Side-chain changes in an antibody against a tRNA-binding domain

The target was the tRNA-binding domain of methionine--tRNA ligase from Chromohalobacter salexigens. The site spanned several strands and loops, where lysines and arginines lay beside hydrophobic patches and exposed backbone.

Target sequence: DFAKLDLRIVRIAKAEYVEGAKKLLKLTLDLGGETRTVFSGIRAVYAPEALEGRLTVMVANLAPRKMRFGVSEGMVLAAGDKEGGIYLLSPDNGAEPGQRVS

The binder was an antibody Fv, with this starting sequence: VH: EVQLVESGGGLVQPGGSLRLSCAASGFTFSKAWMNWVRQAPGKGLEWVGEIGPKIHSYTTHYAESVKGRFTISRDDSKNSLYLQMNSLKTEDTAVYYCARELFILLIGFLHSGAFDPWGQGTTVTVSS VL: DIVMTQTPLSLSVTPGQPASISCKSSQSFLYLIDEASLNWVLQKPGQSPQRLIYEISNRFSGVPDRFSGSGSGTDFTLKISRVEAEDVGVYYCMQTELRTTFGQGTKLEIK

Computed backbone of the complex, before any changes:
């Protein structure tokens, strides 16, 4: 049921490479008054410079996951294609961090 | 059809040089992370190195056994991957494969990596 | 670099019988138990390597369902529930989470 997901517009406030993890970026996500740290497997197709300041969509109600590199507090959404392309989702102009997607 | 075809192998003397090529088709080569893997006669697979796409400034990484002697490069306009091998040693004798590192979006999650496809290989023999 | 250690290095199996191959990593590279870039590759006699399983347990298209992968932490296993003649070859585990490394290979033969 779609209503079980808490999908939010977030701003990628910071994106960092993760030492020792060639597939992960560490993202600091701004949800409009709170932040989350998320480890996302998008490094193969995104560099941090292309991500910082960008709005995207996250799943905000996942249980935190303890990982070797830290705690991941959610998941950013991406679409993929048959050739290994990975694409983040972006809202239209006017969206702000913290807005719920429905 | 997604394909990789290696070429340029041959017989070379120790201390010599050789350049391998890998021709790609059927996928967007310019976005792909590419790898070289070798297999000495009767031995297992050994990773040689990788090269990233343009968005990562074509960054390269090498196995310690080849660092300083081998150089990986690519020409995205020709869909081609290259391995320049210098100061060759008898222990470099192997079949050399190119392989695409594929990132797959899993159901409900971002992705994981795998090698697909692999080329058919080209044989390098370093012998006096 | 992460060392991948396979056991056994050679396996001789009667057709129709199960086979099991162990792969152990020298250190954990996992975020979570079931999200590692731990793959299995098969090299049939006279052929180049071919994909088999990605991210511990996911079969590539065209791979028979008698192949299954499992594991967590540093211990991973490839199982073949009923070995067939076409399954002969050398099986490698490999990790791509860090610099790519391969296990030594396990040669599967029919006895």
């Amino acid at each position: 049921d779609f209503a079980k997901l808490d999908l939010r517009i977030v701003r990628i406030a910071k994106a960092e490479y993760v030492e020792g993890a060639k597939k992960l970026l560490k993202l600091t996500l701004d949800l409009g008054g709170e932040t989350r740290t998320v480890f996302s497997g998008i490094r193969a197709v995104y560099a941090p410079e292309a991500l910082e300041g960008r709005l995207t969509v996250m799943v905000a109600n996942l249980a935190p996951r303890k990982m070797r590199f830290g705690v991941s507090e959610g998941m950013v959404l991406a679409a993929g294609d048959k050739e290994g392309g990975i694409y983040l989702l972006s809202p239209d102009n006017g969206a702000e961090p913290g807005q719920r997607v429905s | 059809e997604v394909q990789l075809v290696e070429s340029g192998g041959g017989l070379v003397q120790p201390g010599g040089s050789l350049r391998l090529s890998c021709a790609a088709s059927g996928f967007t080569f310019s976005k792909a992370w590419m790898n070289w893997v070798r297999q000495a006669p009767g031995k297992g697979l050994e990773w040689v190195g990788e090269i990233g796409p343009k968005i990562h400034s074509y960054t390269t990484h090498y196995a310690e056994s080849v660092k300083g002697r081998f150089t990986i490069s690519r020409d995205d306009s020709k869909n081609s991957l290259y391995l320049q091998m210098n100061s060759l040693k008898t222990e470099d004798t192997a079949v050399y494969y190119c392989a695409r590192e594929l990132f797959i979006l899993l159901i409900g999650f971002l992705h994981s990596g795998a090698f697909d496809p692999w080329g058919q290989g080209t044989t390098v023999t370093v012998s006096s | 670099d992460i060392v991948m250690t396979q056991t056994p290095l050679s396996l001789s199996v009667t057709p129709g019988q199960p086979a099991s191959i162990s792969c152990k990593s020298s250190q954990s590279f996992l975020y979570l138990i079931d999200e590692a870039s731990l793959n299995w590759v098969l090299q049939k006699p006279g052929q180049s390597p071919q994909r088999l399983i990605y991210e511990i347990s996911n079969r590539f298209s065209g791979v028979p369902d008698r192949f299954s992968g499992s594991g967590s932490g540093t211990d991973f296993t490839l199982k073949i529930s009923r070995v067939e003649a076409e399954d002969v070859g050398v099986y490698y585990c490999m990790q791509t989470e860090l610099r790519t490394t391969f296990g030594q290979g396990t040669k599967l033969e029919i006895k």

Binder residues are marked VH or VL and numbered sequentially along each chain. All structures were computer models, and every effect on binding was predicted from them rather than measured. Each round was compared with the incumbent, the best design up to that point.

The first round changed VL Glu35 to Met in CDR-L1, and the variant ranked level with the starting design, which remained the incumbent. The glutamate had formed a salt bridge with target Arg65, whereas methionine found no lasting partner. Elsewhere, VH His111 settled against target Lys23 and VH Trp33 lost its packing with target Ala44. The salt bridge appeared dispensable.

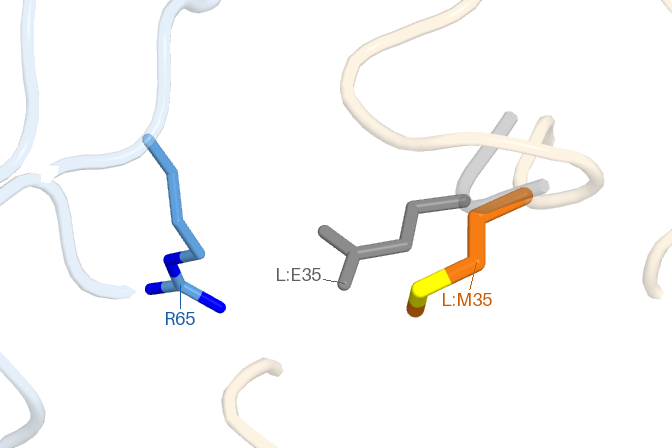
VL Glu35 to Met beside target Arg65, with the old side chain gray, the new one orange and the target blue. Dashes in these pictures mark polar contacts in a single prediction; some don't hold up in repeat predictions, and the text doesn't count them.

Changing VH His111 to Ser and VH Gly113 to Ser, both in CDR-H3, was predicted to be advantageous, and the pair was kept. The histidine had only grazed target Lys23, and the glycine had no stable contact. Now VH Ser111 hydrogen-bonded to the backbone of target Gly41, and VH Ser113 to target Lys23. VH His56 also gained contact with target Tyr17, as did VH Leu102 with target Glu83. Small hydroxyl groups plausibly suited these close polar partners, though neither serine was tested alone.

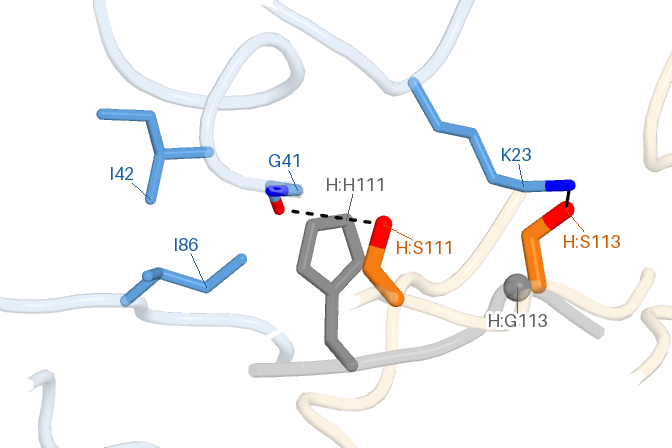
VH His111 to Ser and VH Gly113 to Ser, with target Lys23, Gly41, Ile42 and Ile86.

Next came VH His56 to Tyr in CDR-H2 with VH Phe109 to Val in CDR-H3, which ranked worse and was dropped. Tyrosine added contacts with target Tyr46 but lost the histidine's hydrogen bond to target Tyr17. Valine preserved a backbone hydrogen bond with target Gly41, yet reached only Met75 of the target stretch from Met75 to Ala78 that phenylalanine had covered. The cost could not be assigned to either change.

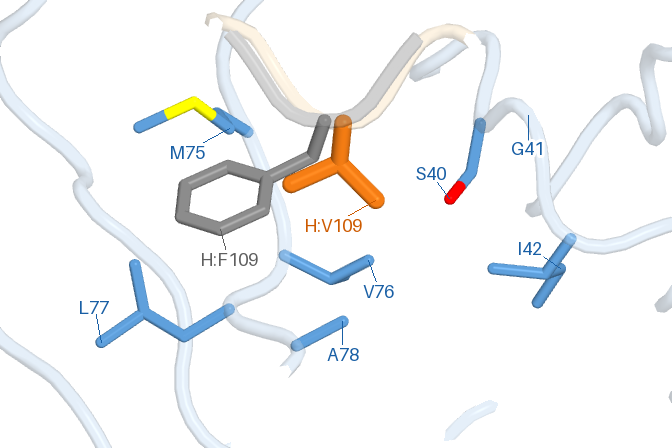
VH Phe109 to Val, with target Ser40 to Ile42 and Met75 to Ala78.

With VH Ile55 changed to Tyr in CDR-H2, the design was predicted to bind more weakly. Isoleucine had rested against target Val45 and Tyr46, while tyrosine retained only Val45. A compact, branched side chain probably fitted this hydrophobic patch better than a long aromatic one, and isoleucine stayed.

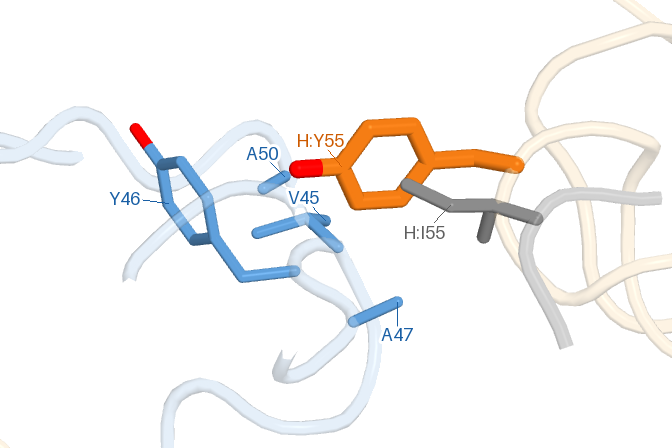
VH Ile55 to Tyr, with target Val45, Tyr46, Ala47 and Ala50.

A round combining VH Ile55 to Leu with VH Phe103 to Tyr in CDR-H3 scored below the incumbent. Both positions kept their partners: target Val45 and Tyr46 for the leucine, and target Lys23 and Ala44 for the aromatic ring. However, the salt bridge between VH Glu50 and target Lys22 disappeared. A subtle change of shape may have disturbed the fit, but the local contacts did not explain the result.

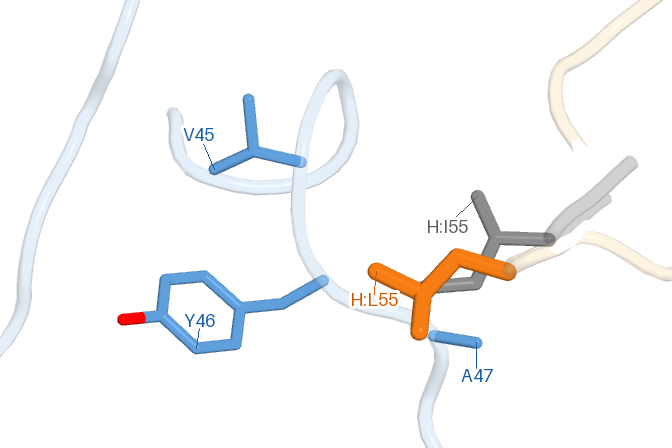
VH Ile55 to Leu, with target Val45, Tyr46 and Ala47.

Pairing VH Phe103 to Tyr with VH Leu110 to Trp was predicted to be tolerated, leaving the incumbent in place. Tyrosine again matched the phenylalanine's contacts, and tryptophan added target Leu24 to the leucine's contact with target Met67. Meanwhile, CDR-L1 lost a hydrogen bond to target Arg68 and packing against target Phe69, so gains and losses may have cancelled. This cast some suspicion on VH Leu55 in the previous round, without isolating it.

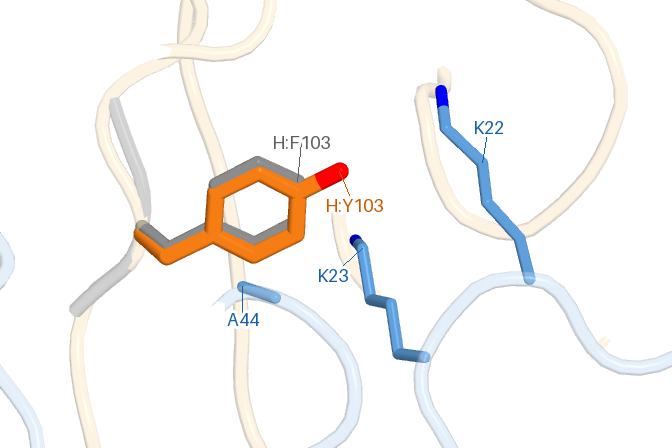
VH Phe103 to Tyr, with target Lys22, Lys23 and Ala44.

VH Glu50 to Gln in CDR-H2, together with VL Ser28 to His in CDR-L1, ranked about the same and was not adopted. Neutral glutamine gave up the salt bridge to target Lys22, and the backbone hydrogen bond from VL position 28 to target Arg68 faded. VH Glu101 also paired with that lysine, which may have cushioned the loss of one acid.

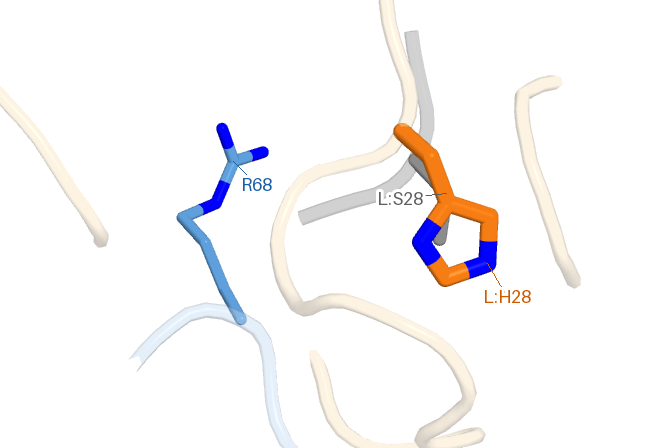
VL Ser28 to His beside target Arg68.

Changing VH Leu110 to Gly scored on a par with the incumbent, which was retained. Contact with target Met67 gave way to a faint touch on target Gly41. Neighbouring VH Phe109 also lost its backbone bond to that glycine and its packing against target Leu77. With both tryptophan and glycine accommodated, VH position 110 seemed undemanding about size.

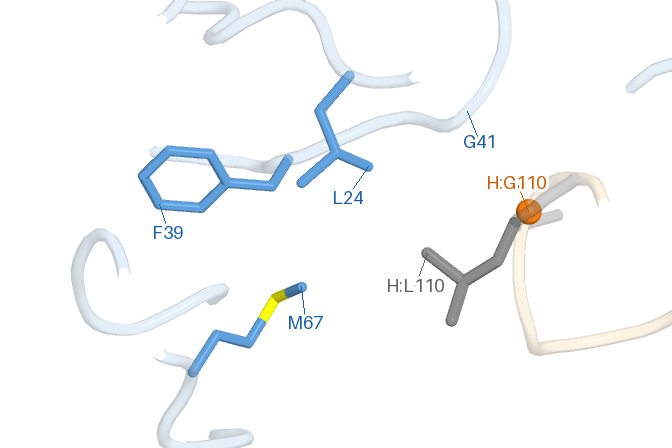
VH Leu110 to Gly, with target Leu24, Phe39, Gly41 and Met67.

When VH Phe109 was changed to Gly, the design was predicted to bind more tightly and became the incumbent. All the ring's packing along target Met75 to Ala78 vanished, leaving just the backbone hydrogen bond with target Gly41. Lost contacts could not explain a gain, but glycine may have let the loop hold that bond with less strain. The earlier valine, with its more restricted backbone, would not have offered such freedom.

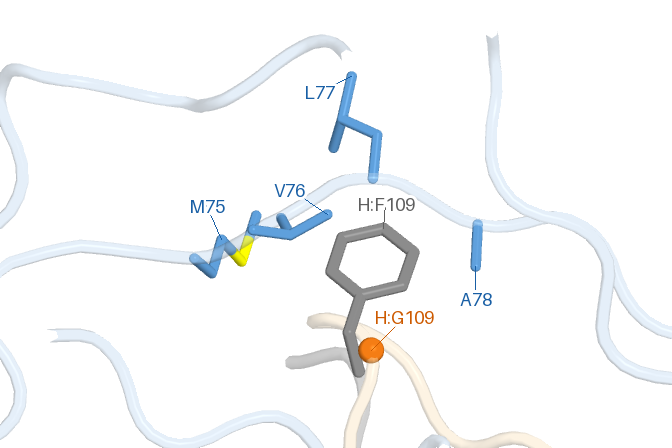
VH Phe109 to Gly, with target Met75, Val76, Leu77 and Ala78.

The following round changed VH Ser112 to Ala in CDR-H3 and VL Phe29 to Met in CDR-L1, with no real shift in rank, and neither was kept. Alanine, like serine, only skimmed target Lys23, while methionine lost the phenylalanine's marginal contact with target Arg68. The lysine exchanged hydrogen bonds with VH Ser113 and VL Thr96 for one with the VH Ser111 backbone, suggesting that it could be held in more than one way.

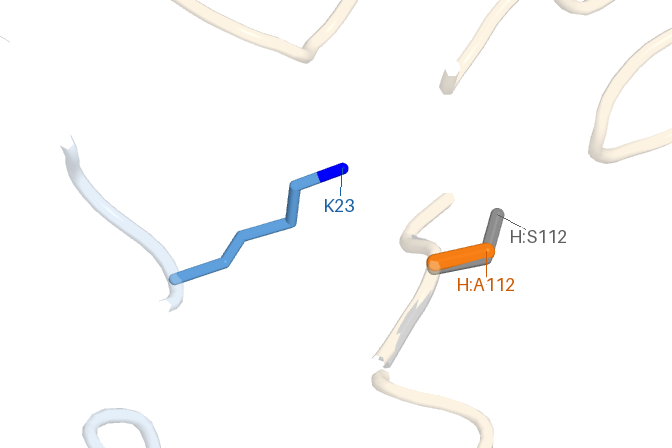
VH Ser112 to Ala beside target Lys23.

VH Gly52 to Glu in CDR-H2 scored above the incumbent and was carried forward. Where glycine had made no lasting contact, glutamate formed a salt bridge with target Arg43. VH Trp33 also gained packing against target Lys22 and Arg43. The acid probably helped both by complementing the arginine's charge and by steadying it near the tryptophan.

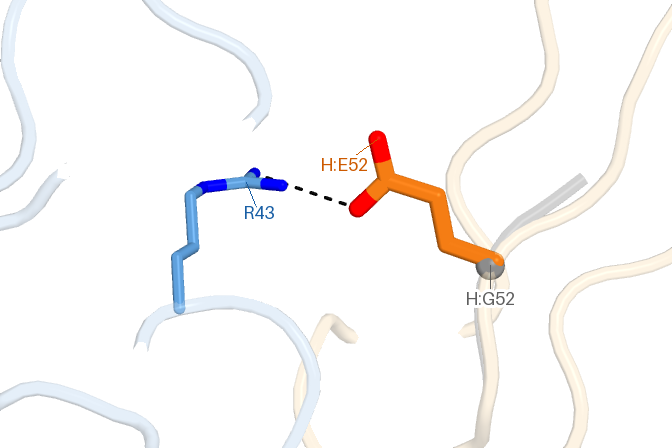
VH Gly52 to Glu beside target Arg43.

Changing VH Leu102 to Thr in CDR-H3 and VL Leu98 to Tyr in CDR-L3 was predicted to be neutral, so both leucines stayed. The shorter threonine lost contact with target Glu83 and Gly84. Tyrosine lay against target Gly20, which its predecessor had merely brushed. The effects may have offset each other, or both may have been small.

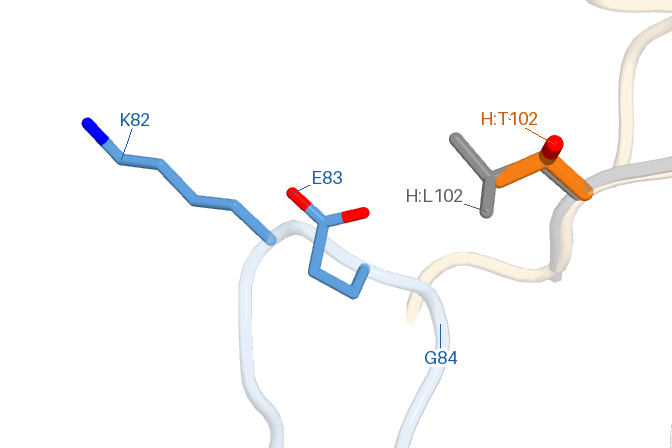
VH Leu102 to Thr, with target Lys82, Glu83 and Gly84.

VL Asp34 to Gly in CDR-L1 ranked alongside the incumbent and did not replace it. Neither residue had a steady partner on the target, consistent with a position outside the interface.

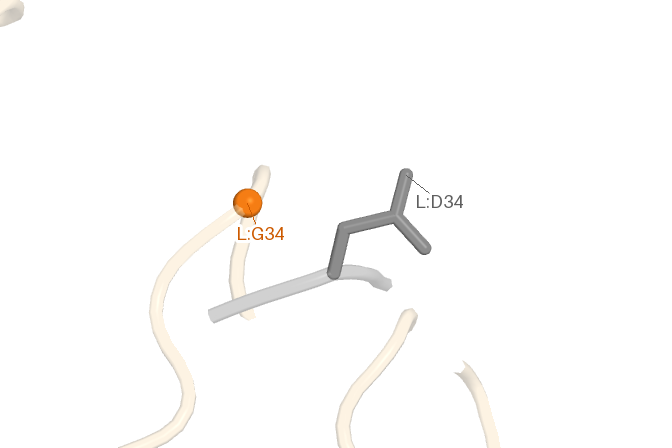
VL Asp34 to Gly, with no target residue near enough to draw.

VL Asp34 to Gly was then combined with VL Glu97 to Gly in CDR-L3, and this variant ranked better, becoming the incumbent. VL position 34 still made no contact, while position 97 lost its salt bridge to target Lys23. Since the first change had been neutral alone, the gain pointed to the second, or to the combination. The contacts offered no clear reason. Perhaps the lysine already had enough polar partners, and stripping water from the glutamate cost more than the bridge returned.

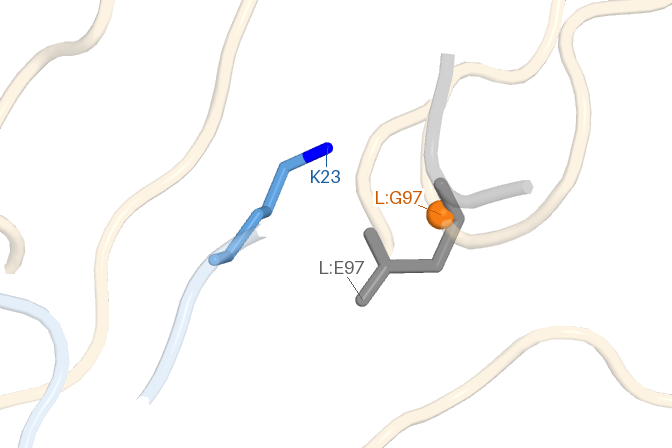
VL Glu97 to Gly beside target Lys23.

VH Gly108 to Lys in CDR-H3 with VL Tyr31 to Arg in CDR-L1 was predicted to be tolerated, but was not kept. The tyrosine had nestled against target Ala21 to Leu24 and Phe69, with a backbone bond to target Arg68. Arginine retained only a glancing contact with Arg68. In exchange, the new lysine engaged target Arg65, where glycine had only grazed target Met75, and VL Glu35 formed a salt bridge with target Arg68. This rearrangement may have compensated for the missing ring.

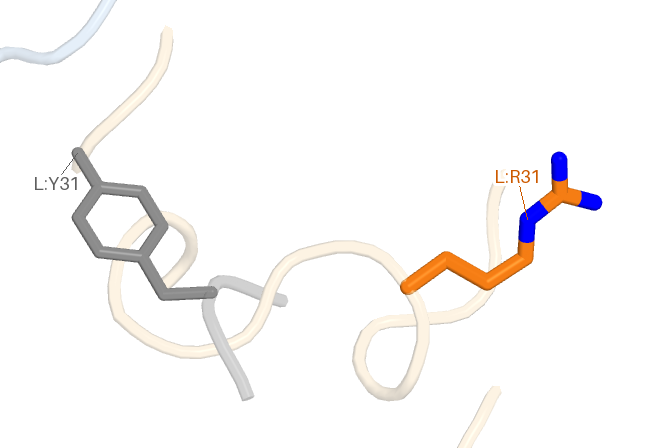
VL Tyr31 to Arg, with the old binder overlaid on the new pose and no target residue near enough to draw.

Changing VH Trp33 to Phe in CDR-H1 left the ranking essentially unchanged, and tryptophan stayed. Phenylalanine still lay against target Lys22 and Ala44, but lost contact with Arg43 and, lacking the indole nitrogen, the hydrogen bond to the Ala44 backbone. A smaller aromatic ring apparently sufficed.

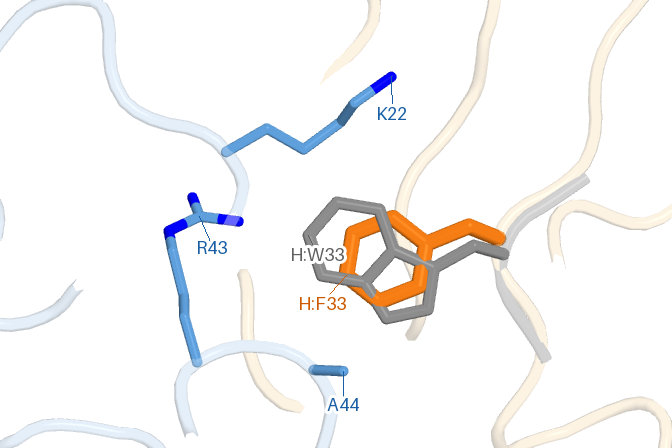
VH Trp33 to Phe, with target Lys22, Arg43 and Ala44.

The best design overall carried VH Gly52 to Glu, Phe109 to Gly, His111 to Ser and Gly113 to Ser, plus VL Asp34 to Gly and Glu97 to Gly. It ranked far better than the start, and its interface was predicted with confidence.

Final sequence: VH: EVQLVESGGGLVQPGGSLRLSCAASGFTFSKAWMNWVRQAPGKGLEWVGEIEPKIHSYTTHYAESVKGRFTISRDDSKNSLYLQMNSLKTEDTAVYYCARELFILLIGGLSSSAFDPWGQGTTVTVSS VL: DIVMTQTPLSLSVTPGQPASISCKSSQSFLYLIGEASLNWVLQKPGQSPQRLIYEISNRFSGVPDRFSGSGSGTDFTLKISRVEAEDVGVYYCMQTGLRTTFGQGTKLEIK

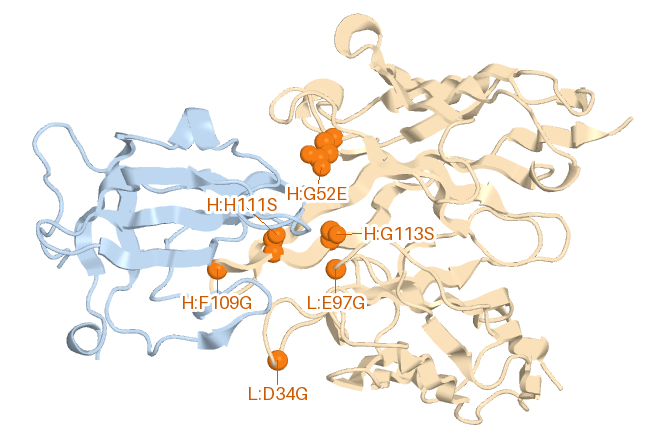
The final complex, with the target pale blue, the binder pale orange and side chains that differ from the start as orange spheres.

In CDR-H2, the predictions favored an acid at VH 52 facing target Arg43, and isoleucine at VH 55 against target Val45 and Tyr46. In CDR-H3 they favored small residues: glycine at VH 109 and the serine pair at VH 111 and 113, bonding to target Gly41 and Lys23. In VL they favored glycine at 97, tested alongside glycine at 34.

Around these, the modelled interface rested on rings at VH 33, 56 and 103 and VL 31, acids at VH 50 and 101 beside target Lys22, and VH Leu105 along target Ala78 to Gly80, although none was shown to be essential. The predictions argued against tyrosine at VH 55, and against combining VH Leu55 with Tyr103 or VH Tyr56 with Val109. Extra packing and salt bridges were not reliably rewarded, so bulk at VH 109 and an acid at VL 97 were better avoided despite the contacts they made.